# Redesigning a minibinder against a Rhodococcus TetR/AcrR family regulator

The target is a TetR/AcrR family transcriptional regulator from Rhodococcus.

Target sequence: MTNDEDTHASIVAAAVAVIAETGYASASLTTVAERADVPEATVVGLFGNKPTLIAMTMGWMYGDLAHYVGARLEGEPEGLPKIQAYIRAMNRYFFDNPGHIRVMGEVIGSGELVGPPGDQPATRRWQSVADMLAEGQRNGVLGKFDPRAVAIVIGGAIDGLLVEWTTDSSFDLIAATEELARMVSVLTRDAAFTQG

Starting minibinder: MRRRRRRRKEYRKELKKAIKEIFEEIEDFISSSPFGSGGDFWFPFEYVLEFFRKLFRRYPDDDFEHLLRNLRYFLSYLKSLQ

Predicted structure:
Amino acid sequence: MTNDEDTHASIVAAAVAVIAETGYASASLTTVAERADVPEATVVGLFGNKPTLIAMTMGWMYGDLAHYVGARLEGEPEGLPKIQAYIRAMNRYFFDNPGHIRVMGEVIGSGELVGPPGDQPATRRWQSVADMLAEGQRNGVLGKFDPRAVAIVIGGAIDGLLVEWTTDSSFDLIAATEELARMVSVLTRDAAFTQG
Amino acid sequence: MRRRRRRRKEYRKELKKAIKEIFEEIEDFISSSPFGSGGDFWFPFEYVLEFFRKLFRRYPDDDFEHLLRNLRYFLSYLKSLQ
Repeated sequence: MTNDEDTHASIVAAAVAVIAETGYASASLTTVAERADVPEATVVGLFGNKPTLIAMTMGWMYGDLAHYVGARLEGEPEGLPKIQAYIRAMNRYFFDNPGHIRVMGEVIGSGELVGPPGDQPATRRWQSVADMLAEGQRNGVLGKFDPRAVAIVIGGAIDGLLVEWTTDSSFDLIAATEELARMVSVLTRDAAFTQG
Repeated sequence: MRRRRRRRKEYRKELKKAIKEIFEEIEDFISSSPFGSGGDFWFPFEYVLEFFRKLFRRYPDDDFEHLLRNLRYFLSYLKSLQ
């Protein structure tokens, strides 16, 4: 790891902290440089401008989240164990990194990286969850249901628990995540047994 | 003077080629990630890439060095996660 890579990472971490503490609009190359304890000229030299710094910060957080979740899915059996590991890893990540969820919300709300809702590229939200569910069905370890619809419901539940937690500090996100994991076990069983 | 201008034009062409190659490498990483196309996150990863493509299309030539440096660092960061 080079000295420039260490400094780049340090500045990105400072950007997360500044945005998490004071909001997106208040963040500047100056305030980030002060937080990182580097000259502003260093931040300008590496990133050039605020939009580039913010894009790199968002990219870093995506990679960090993907790495965290991926490590916790590795080795899990297909089917329910892998889906539950996904749910637990997603909410645990933000529980341990509450500033990251604030930063994501601030940057998305600014419109800087995403365009207005009508101009955003189409995405198939939660498709990897749908693929995991469908694989479990093909392998006979999960029951009969619409894997895309169930994946969207699971993704919506993950989002809803996180939103409640960010607005109510007394909400026990980890315990609620276990409730969601239990609900998913019921939802994904053989439909013949659950309809009984 | 003309030789310097020709060398700078060739350098900028090399920067643009390097930037395009880096975009392809990053896209390959995303397609192999546990999240596939990146649609599972609060903020789909494709939006970060599209932002960088937007910068590449609209940057003054003088800013291509910053873009390339950041894309190289980002690719290096992604590779370090494996």

All structures and binding effects described here are computed predictions, and none has been measured.

## Candidate 1: F41Y and L81R

The first change is F41Y with L81R, and the predicted hold on the target is looser. Tyr41, in the binder's loop before helix 2, keeps the contact with target Leu65 and adds Met90. At the end of helix 3, Arg81 trades contact with target Gly63 for a salt bridge to Asp64. These apparent gains don't explain the result, though binder Asp40 does lose its hydrogen bond to the backbone of target Trp126.

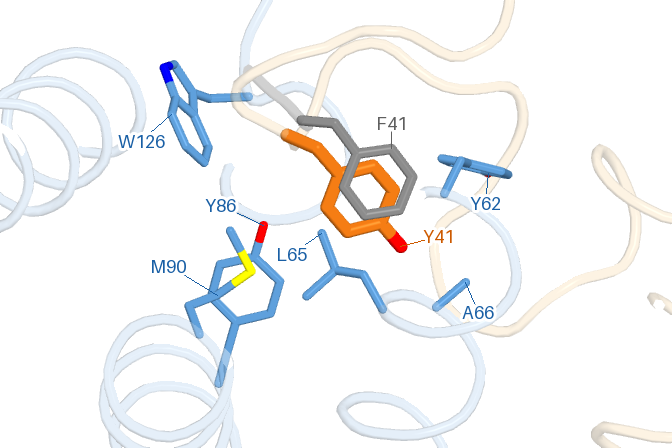
F41Y, with the old side chain gray, the new one orange, and target residues including Leu65, Tyr86 and Met90 blue. Only one of the repeated predictions is pictured each time, with dashes for its possible hydrogen bonds; the description keeps to bonds found in a majority of the models.

## Candidate 2: Y73R and Y77F

With Y73R and Y77F, both in helix 3, the binder is predicted to hold the target less firmly. Arg73 keeps target His8, loses Glu5 and hydrogen-bonds to the target's Leu46 backbone. Phe77 still lies against target Trp60 and Gly63, but without a hydroxyl it cannot bond to the Trp60 and Asp64 backbone. The binder also shifts, and the starting sequence remains the working design.

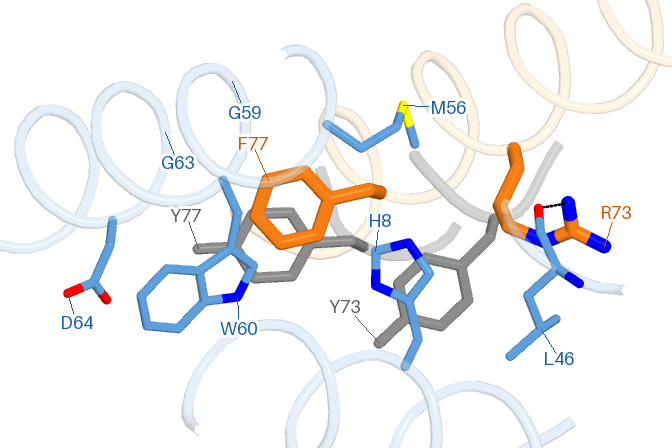
Y73R and Y77F among target residues including His8, Leu46, Trp60 and Asp64.

## Candidate 3: D40E and N70D

The pair D40E and N70D is computed to be strongly unfavorable for binding. In the loop, Asp40 hydrogen-bonds to target Tyr86, Ser128 and the nearby backbone; the longer Glu40 keeps only a main-chain bond to Ser128 and contact with Tyr86. In helix 3, Asp70 loses the bonds Asn70 makes to target His8 and the Leu46 backbone. A carboxylate cannot donate hydrogen bonds as an amide does, which may contribute to the shifted pose.

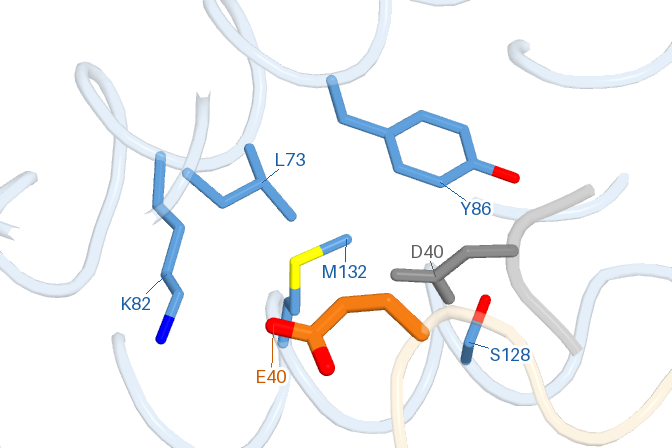
D40E near target Tyr86 and Ser128, with the old binder laid onto the new pose.

## Candidate 4: Y73D and L81Y

Changing to Y73D and L81Y makes the predicted hold much looser. Tyr81 gains a hydrogen bond to target Asp64, but the short Asp73 only grazes the surface where the tyrosine covered target Glu5 and His8. Nearby, binder Asn70 loses its bond to His8. The damage probably lies at that end of helix 3, although the two mutations cannot be separated.

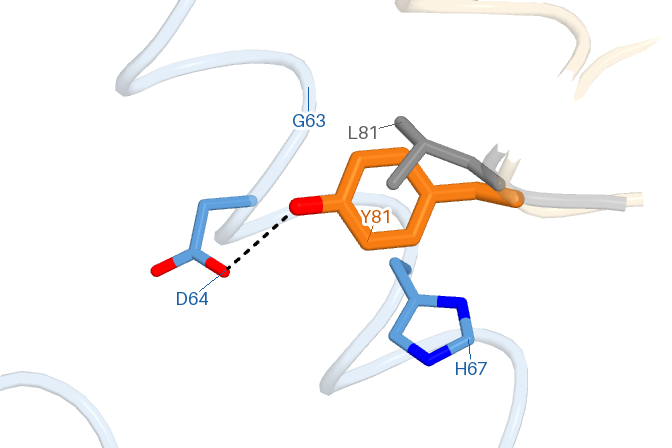
L81Y beside target Gly63, Asp64 and His67.

## Candidate 5: P44L and N70K

With P44L and N70K, the binder is expected to hold the target far less firmly. The pose shifts, and position 44 in helix 2 exchanges target Thr123 for Tyr62. Lys70 still bonds to the target's Leu46 backbone but loses His8, Thr52 and Met56, suggesting that a long amine fits this site poorly.

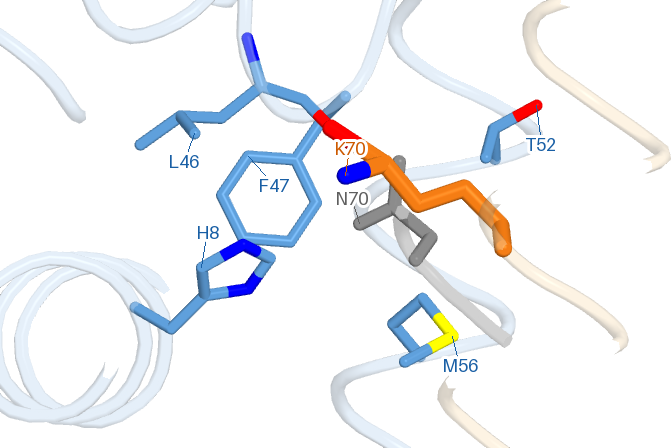
N70K near target His8, Leu46, Thr52 and Met56.

## Candidate 6: P34G and D40L

The loop mutations P34G and D40L are predicted to favor binding. Gly34 gives up the proline's contact with target Gly70. Leu40 abandons the aspartate's side-chain hydrogen bonds and settles against target Leu73, Tyr86, Ser128 and Met132, with a main-chain bond to Ser128. The pose shifts, bringing binder Phe41 against target Val69 and Tyr86.

This largely nonpolar pocket plausibly suits leucine better than a charge, though a more flexible loop could also help. The candidate becomes the working design.

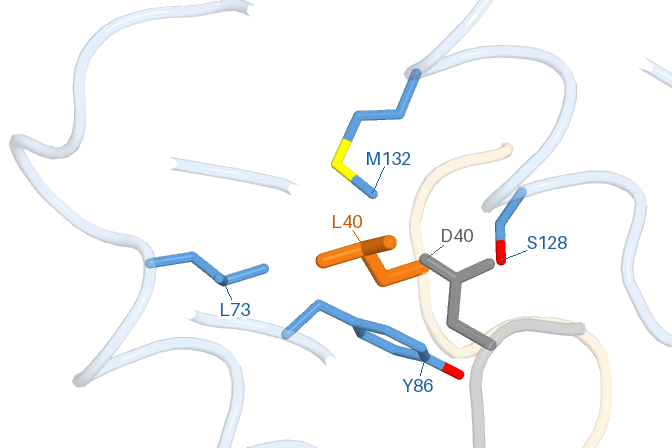
D40L among target Leu73, Tyr86, Ser128 and Met132, with the old binder laid onto the new pose.

## Candidate 7: L40N and F52D

Next come L40N and F52D, and the predicted hold is much looser. No reliable pose emerges, so the new contacts are unknown. Both mutations put polar groups where hydrophobic ones met the target: Leu40 in its pocket, and Phe52 of helix 2 against target Ala55 and Met56. Either could be costly.

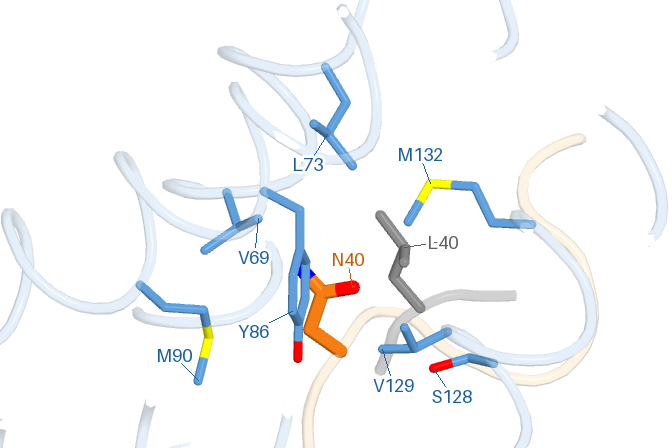
L40N near target Leu73, Tyr86 and Met132, with the variant laid onto the earlier design's pose.

## Candidate 8: H66A and Y77F

With H66A and Y77F, the modelled binder holds the target less firmly. In helix 3, His66 bonds to the backbone of target Val44 and Gly45 and rests against Phe47 and Gly48, while alanine hardly reaches that surface. Phe77 again lacks the tyrosine's backbone bonds. Losing polar anchors toward both ends of the helix is a likely cause.

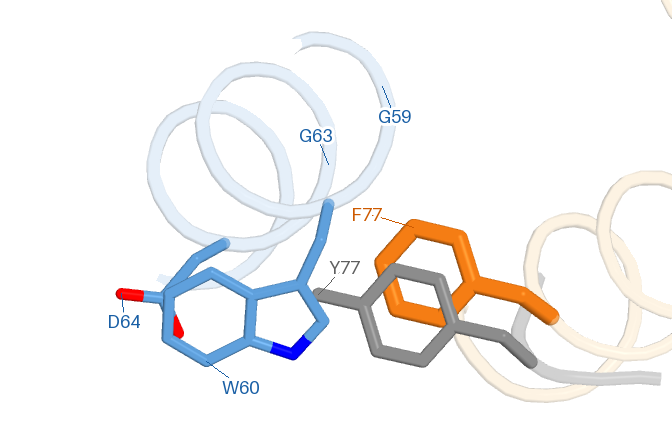
Y77F beside target Gly59, Trp60, Gly63 and Asp64.

## Candidate 9: V48Y and N70L

The combination of V48Y and N70L is predicted to be strongly unfavorable for binding. In helix 2, the bulky Tyr48 loses target Tyr62 but reaches Met58 and bonds to the Ala55 backbone. Leu70 touches target Phe47 and Met56 yet can make none of the asparagine's side-chain hydrogen bonds. The pose shifts, as with the other replacements of Asn70.

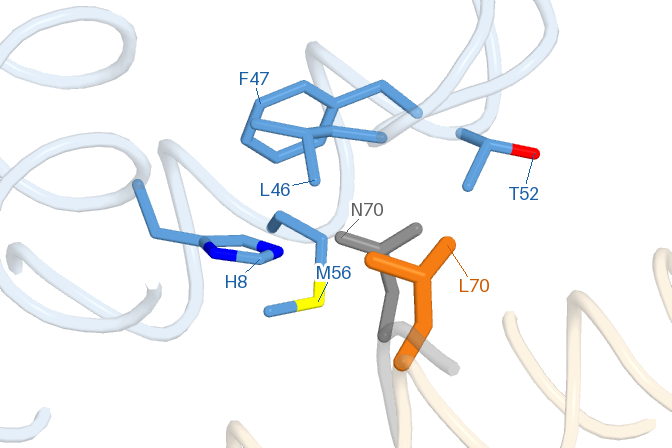
N70L among target His8, Leu46, Phe47, Thr52 and Met56.

## Candidate 10: F51E and F52G

Introducing F51E and F52G leaves the predicted hold far looser. These helix 2 rings together cover target Ala55, Met56, Met58, Leu113 and Val114. Glu51 only brushes the last two, and Gly52 makes no lasting contact. Stripping this hydrophobic patch probably unseats the helix, and binder Leu40 loses part of its pocket as the pose moves.

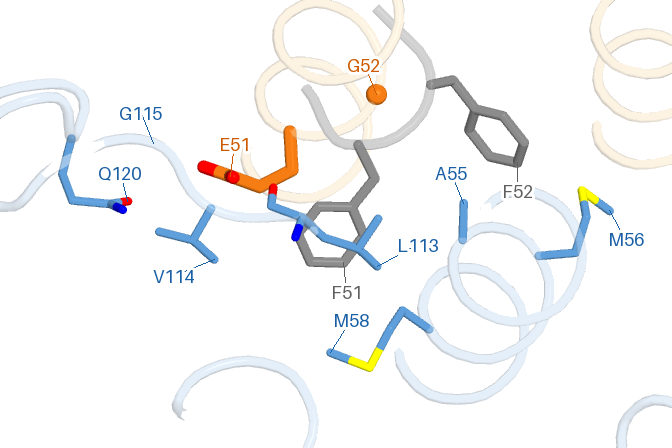
F51E and F52G near target Ala55, Met56, Met58, Leu113 and Val114.

## Candidate 11: E46L and Y47M

With E46L and Y47M in helix 2, the binder is predicted to hold the target more firmly. Glu46 has no steady partner, whereas Leu46 meets target Pro116. Tyr47 by now only skims target Tyr62, but Met47 fits against Tyr62, Leu113, Val114 and Gly115. Binder Trp42 also gains target Ala122 and Gln127.

Nonpolar, adaptable side chains seem to suit this target loop, though neither mutation can be credited alone. Both enter the working design.

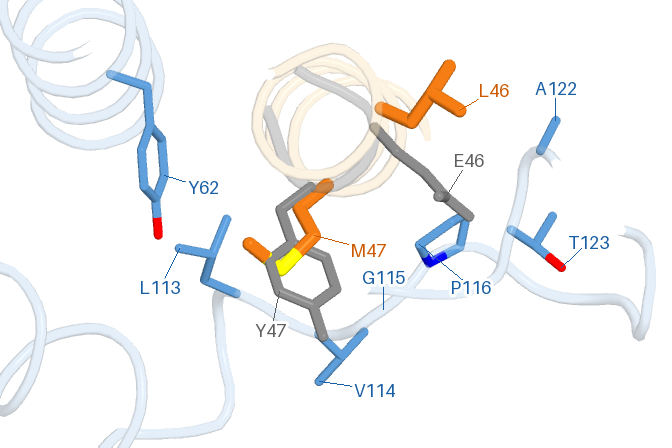
E46L and Y47M beside target Tyr62, Leu113, Val114, Gly115 and Pro116.

## Candidate 12: F43Y and Y73R

The pair F43Y and Y73R is computed to be roughly neutral for binding, so the working design stands. Tyr43 in helix 2 keeps the phenylalanine's contacts with target Pro116, Thr123, Arg124 and Arg125. Arg73 loses target Glu5 and Met56 but retains His8. Its tolerance here points toward Y77F as the liability in candidate 2, although the background differs.

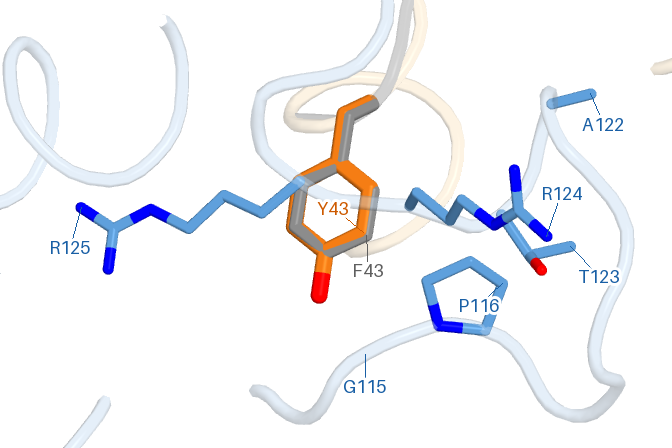
F43Y against target Pro116, Thr123, Arg124 and Arg125.

## Candidate 13: V48I and Y73N

The change to V48I and Y73N gives a looser predicted hold. Ile48 keeps target Met58 and Tyr62 but loses Gly59. Asn73 makes only glancing contact with target His8 and Met56, and binder Asn70 loses its His8 bond, as it does with Asp73. Position 73 may need enough length to cover His8, which tyrosine and arginine both have.

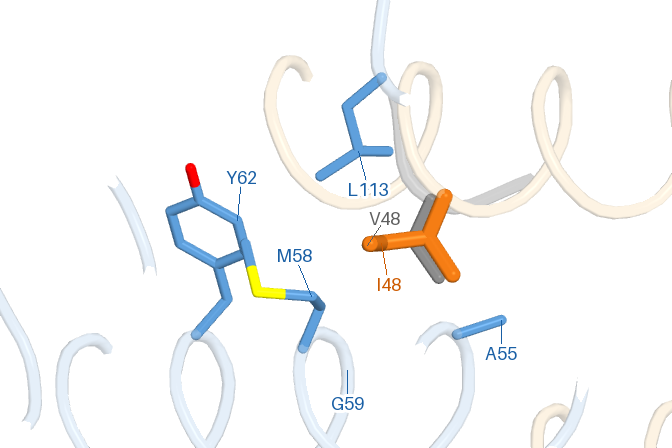
V48I near target Met58, Gly59 and Tyr62.

## Candidate 14: G38Y and F43Y

With G38Y and F43Y, the binder is expected to hold the target about as firmly. Loop position 38 has no stable target contact as either glycine or tyrosine, and Tyr43 keeps the same partners. The added ring and hydroxyl apparently find nothing useful to do.

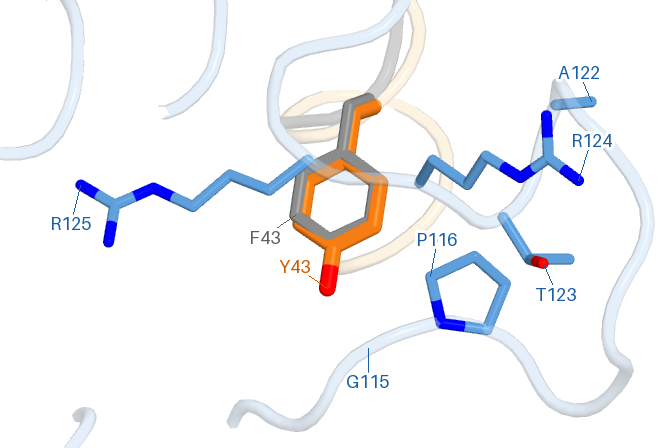
F43Y beside target Pro116 and Thr123 to Arg125.

## Candidate 15: K9E and F43Y

K9E with F43Y comes out about neutral for predicted binding. Position 9 in helix 1 engages the target with neither charge, and Tyr43 again reproduces the phenylalanine's contacts. Neither mutation is kept.

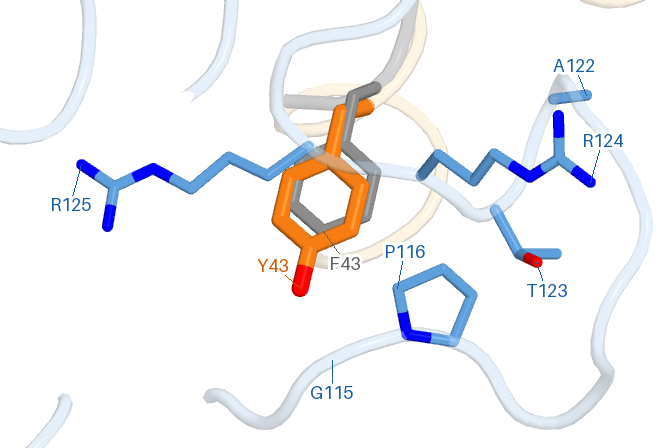
F43Y with target Pro116, Ala122, Thr123, Arg124 and Arg125.

## Candidate 16: F43Y and P44D

After F43Y and P44D, the predicted hold is neither appreciably tighter nor looser. Asp44 touches target Tyr62 as the proline does. Tyr43 now bonds to the backbone of target Pro121 and Ala122, but it leaves Pro116 and Thr123, and binder Trp42 and Leu46 lose contacts too. The gains and losses may simply cancel.

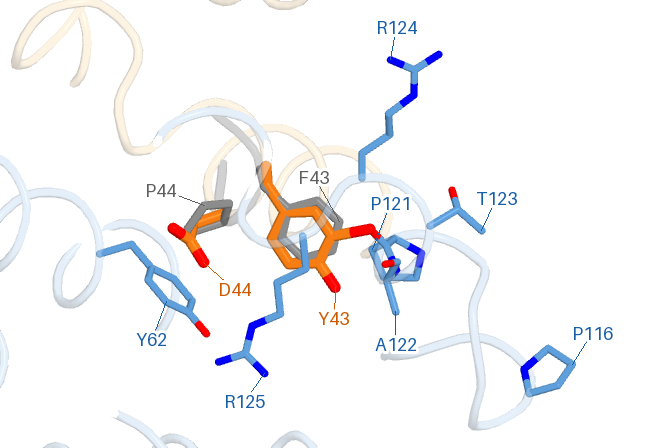
F43Y and P44D near target Tyr62, Pro121, Ala122 and Arg125.

## Candidate 17: L40H and F52L

With L40H and F52L, the binder is predicted to hold the target much less firmly. His40 keeps target Ser128 and Met132 but loses Tyr86. Leu52 reaches target Ala55 but no longer Met56. Both sites look less well filled, so hydrophobicity alone may not be enough at position 52.

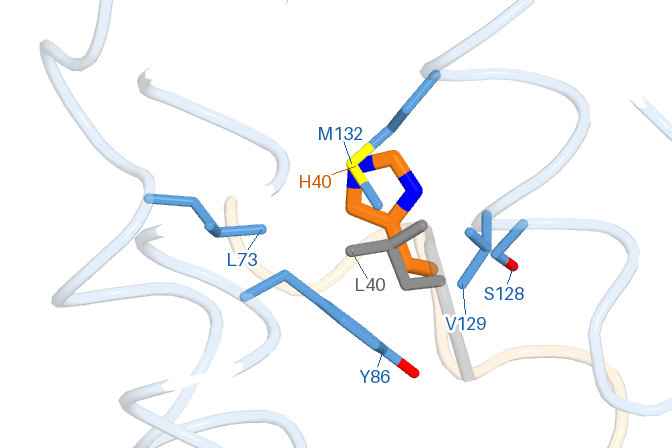
L40H among target residues including Tyr86, Ser128 and Met132.

## Candidate 18: P44I and H66V

The pair P44I and H66V is computed to be unfavorable for binding. Ile44 preserves the contact with target Tyr62. Val66 touches target Phe47 but loses Gly48 and the backbone bonds to Val44 and Gly45. As with alanine, the missing hydrogen bonds are a plausible cause, though binder Trp42 and Phe43 also lose contacts.

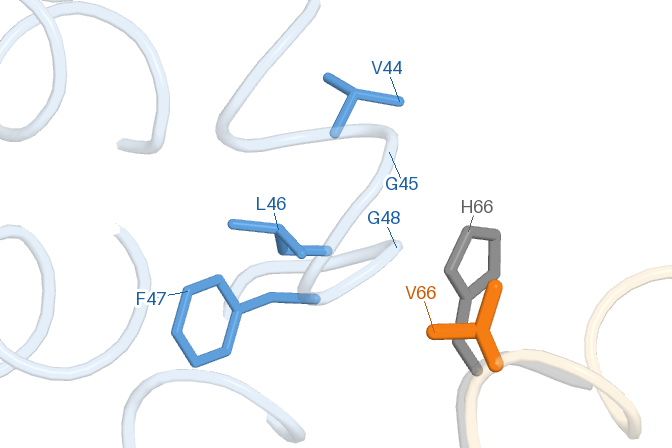
H66V beside target Val44, Gly45, Phe47 and Gly48.

## What the target wants from a binder

The best design is candidate 11, carrying P34G, D40L, E46L and Y47M. It has a confidently modelled interface and is predicted to bind far better than the start.

Final sequence: MRRRRRRRKEYRKELKKAIKEIFEEIEDFISSSGFGSGGLFWFPFLMVLEFFRKLFRRYPDDDFEHLLRNLRYFLSYLKSLQ

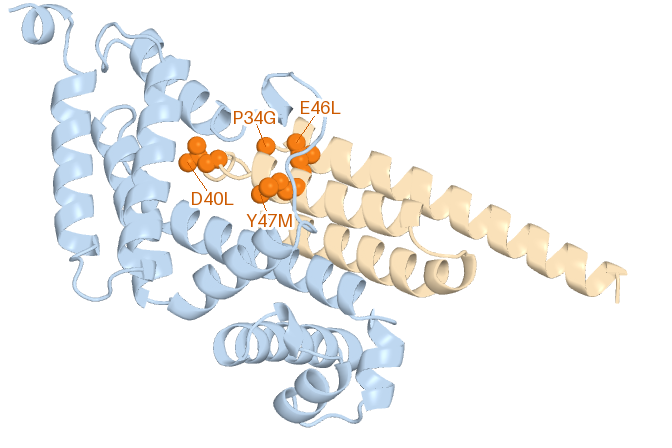
The final complex, with the target pale blue, the binder pale orange and side chains that differ from the start as orange spheres.

The predictions favor a hydrophobic loop and helix 2, though every inference rests on paired mutations. Binder position 40 does best as leucine, against target Tyr86, Ser128 and Met132. Leu46 and Met47 suit the target loop from Leu113 to Pro116. Val48 and the rings of Phe51 and Phe52 cover the target helix around Ala55 to Tyr62, and position 43 accepts phenylalanine or tyrosine.

Along helix 3, the predictions favor specific hydrogen bonding. Binder His66 and Tyr77 bond to the target's backbone, and Asn70 to both backbone and His8. Position 73 seems to need a long side chain that reaches target His8.

The changes to avoid, by these predictions, are polar residues at binder position 40, smaller or charged ones at 51 and 52, short ones at 73, and replacements of His66, Asn70 or Tyr77. Larger residues at 48 and new polar contacts from 81 bring no computed benefit in the pairs tried.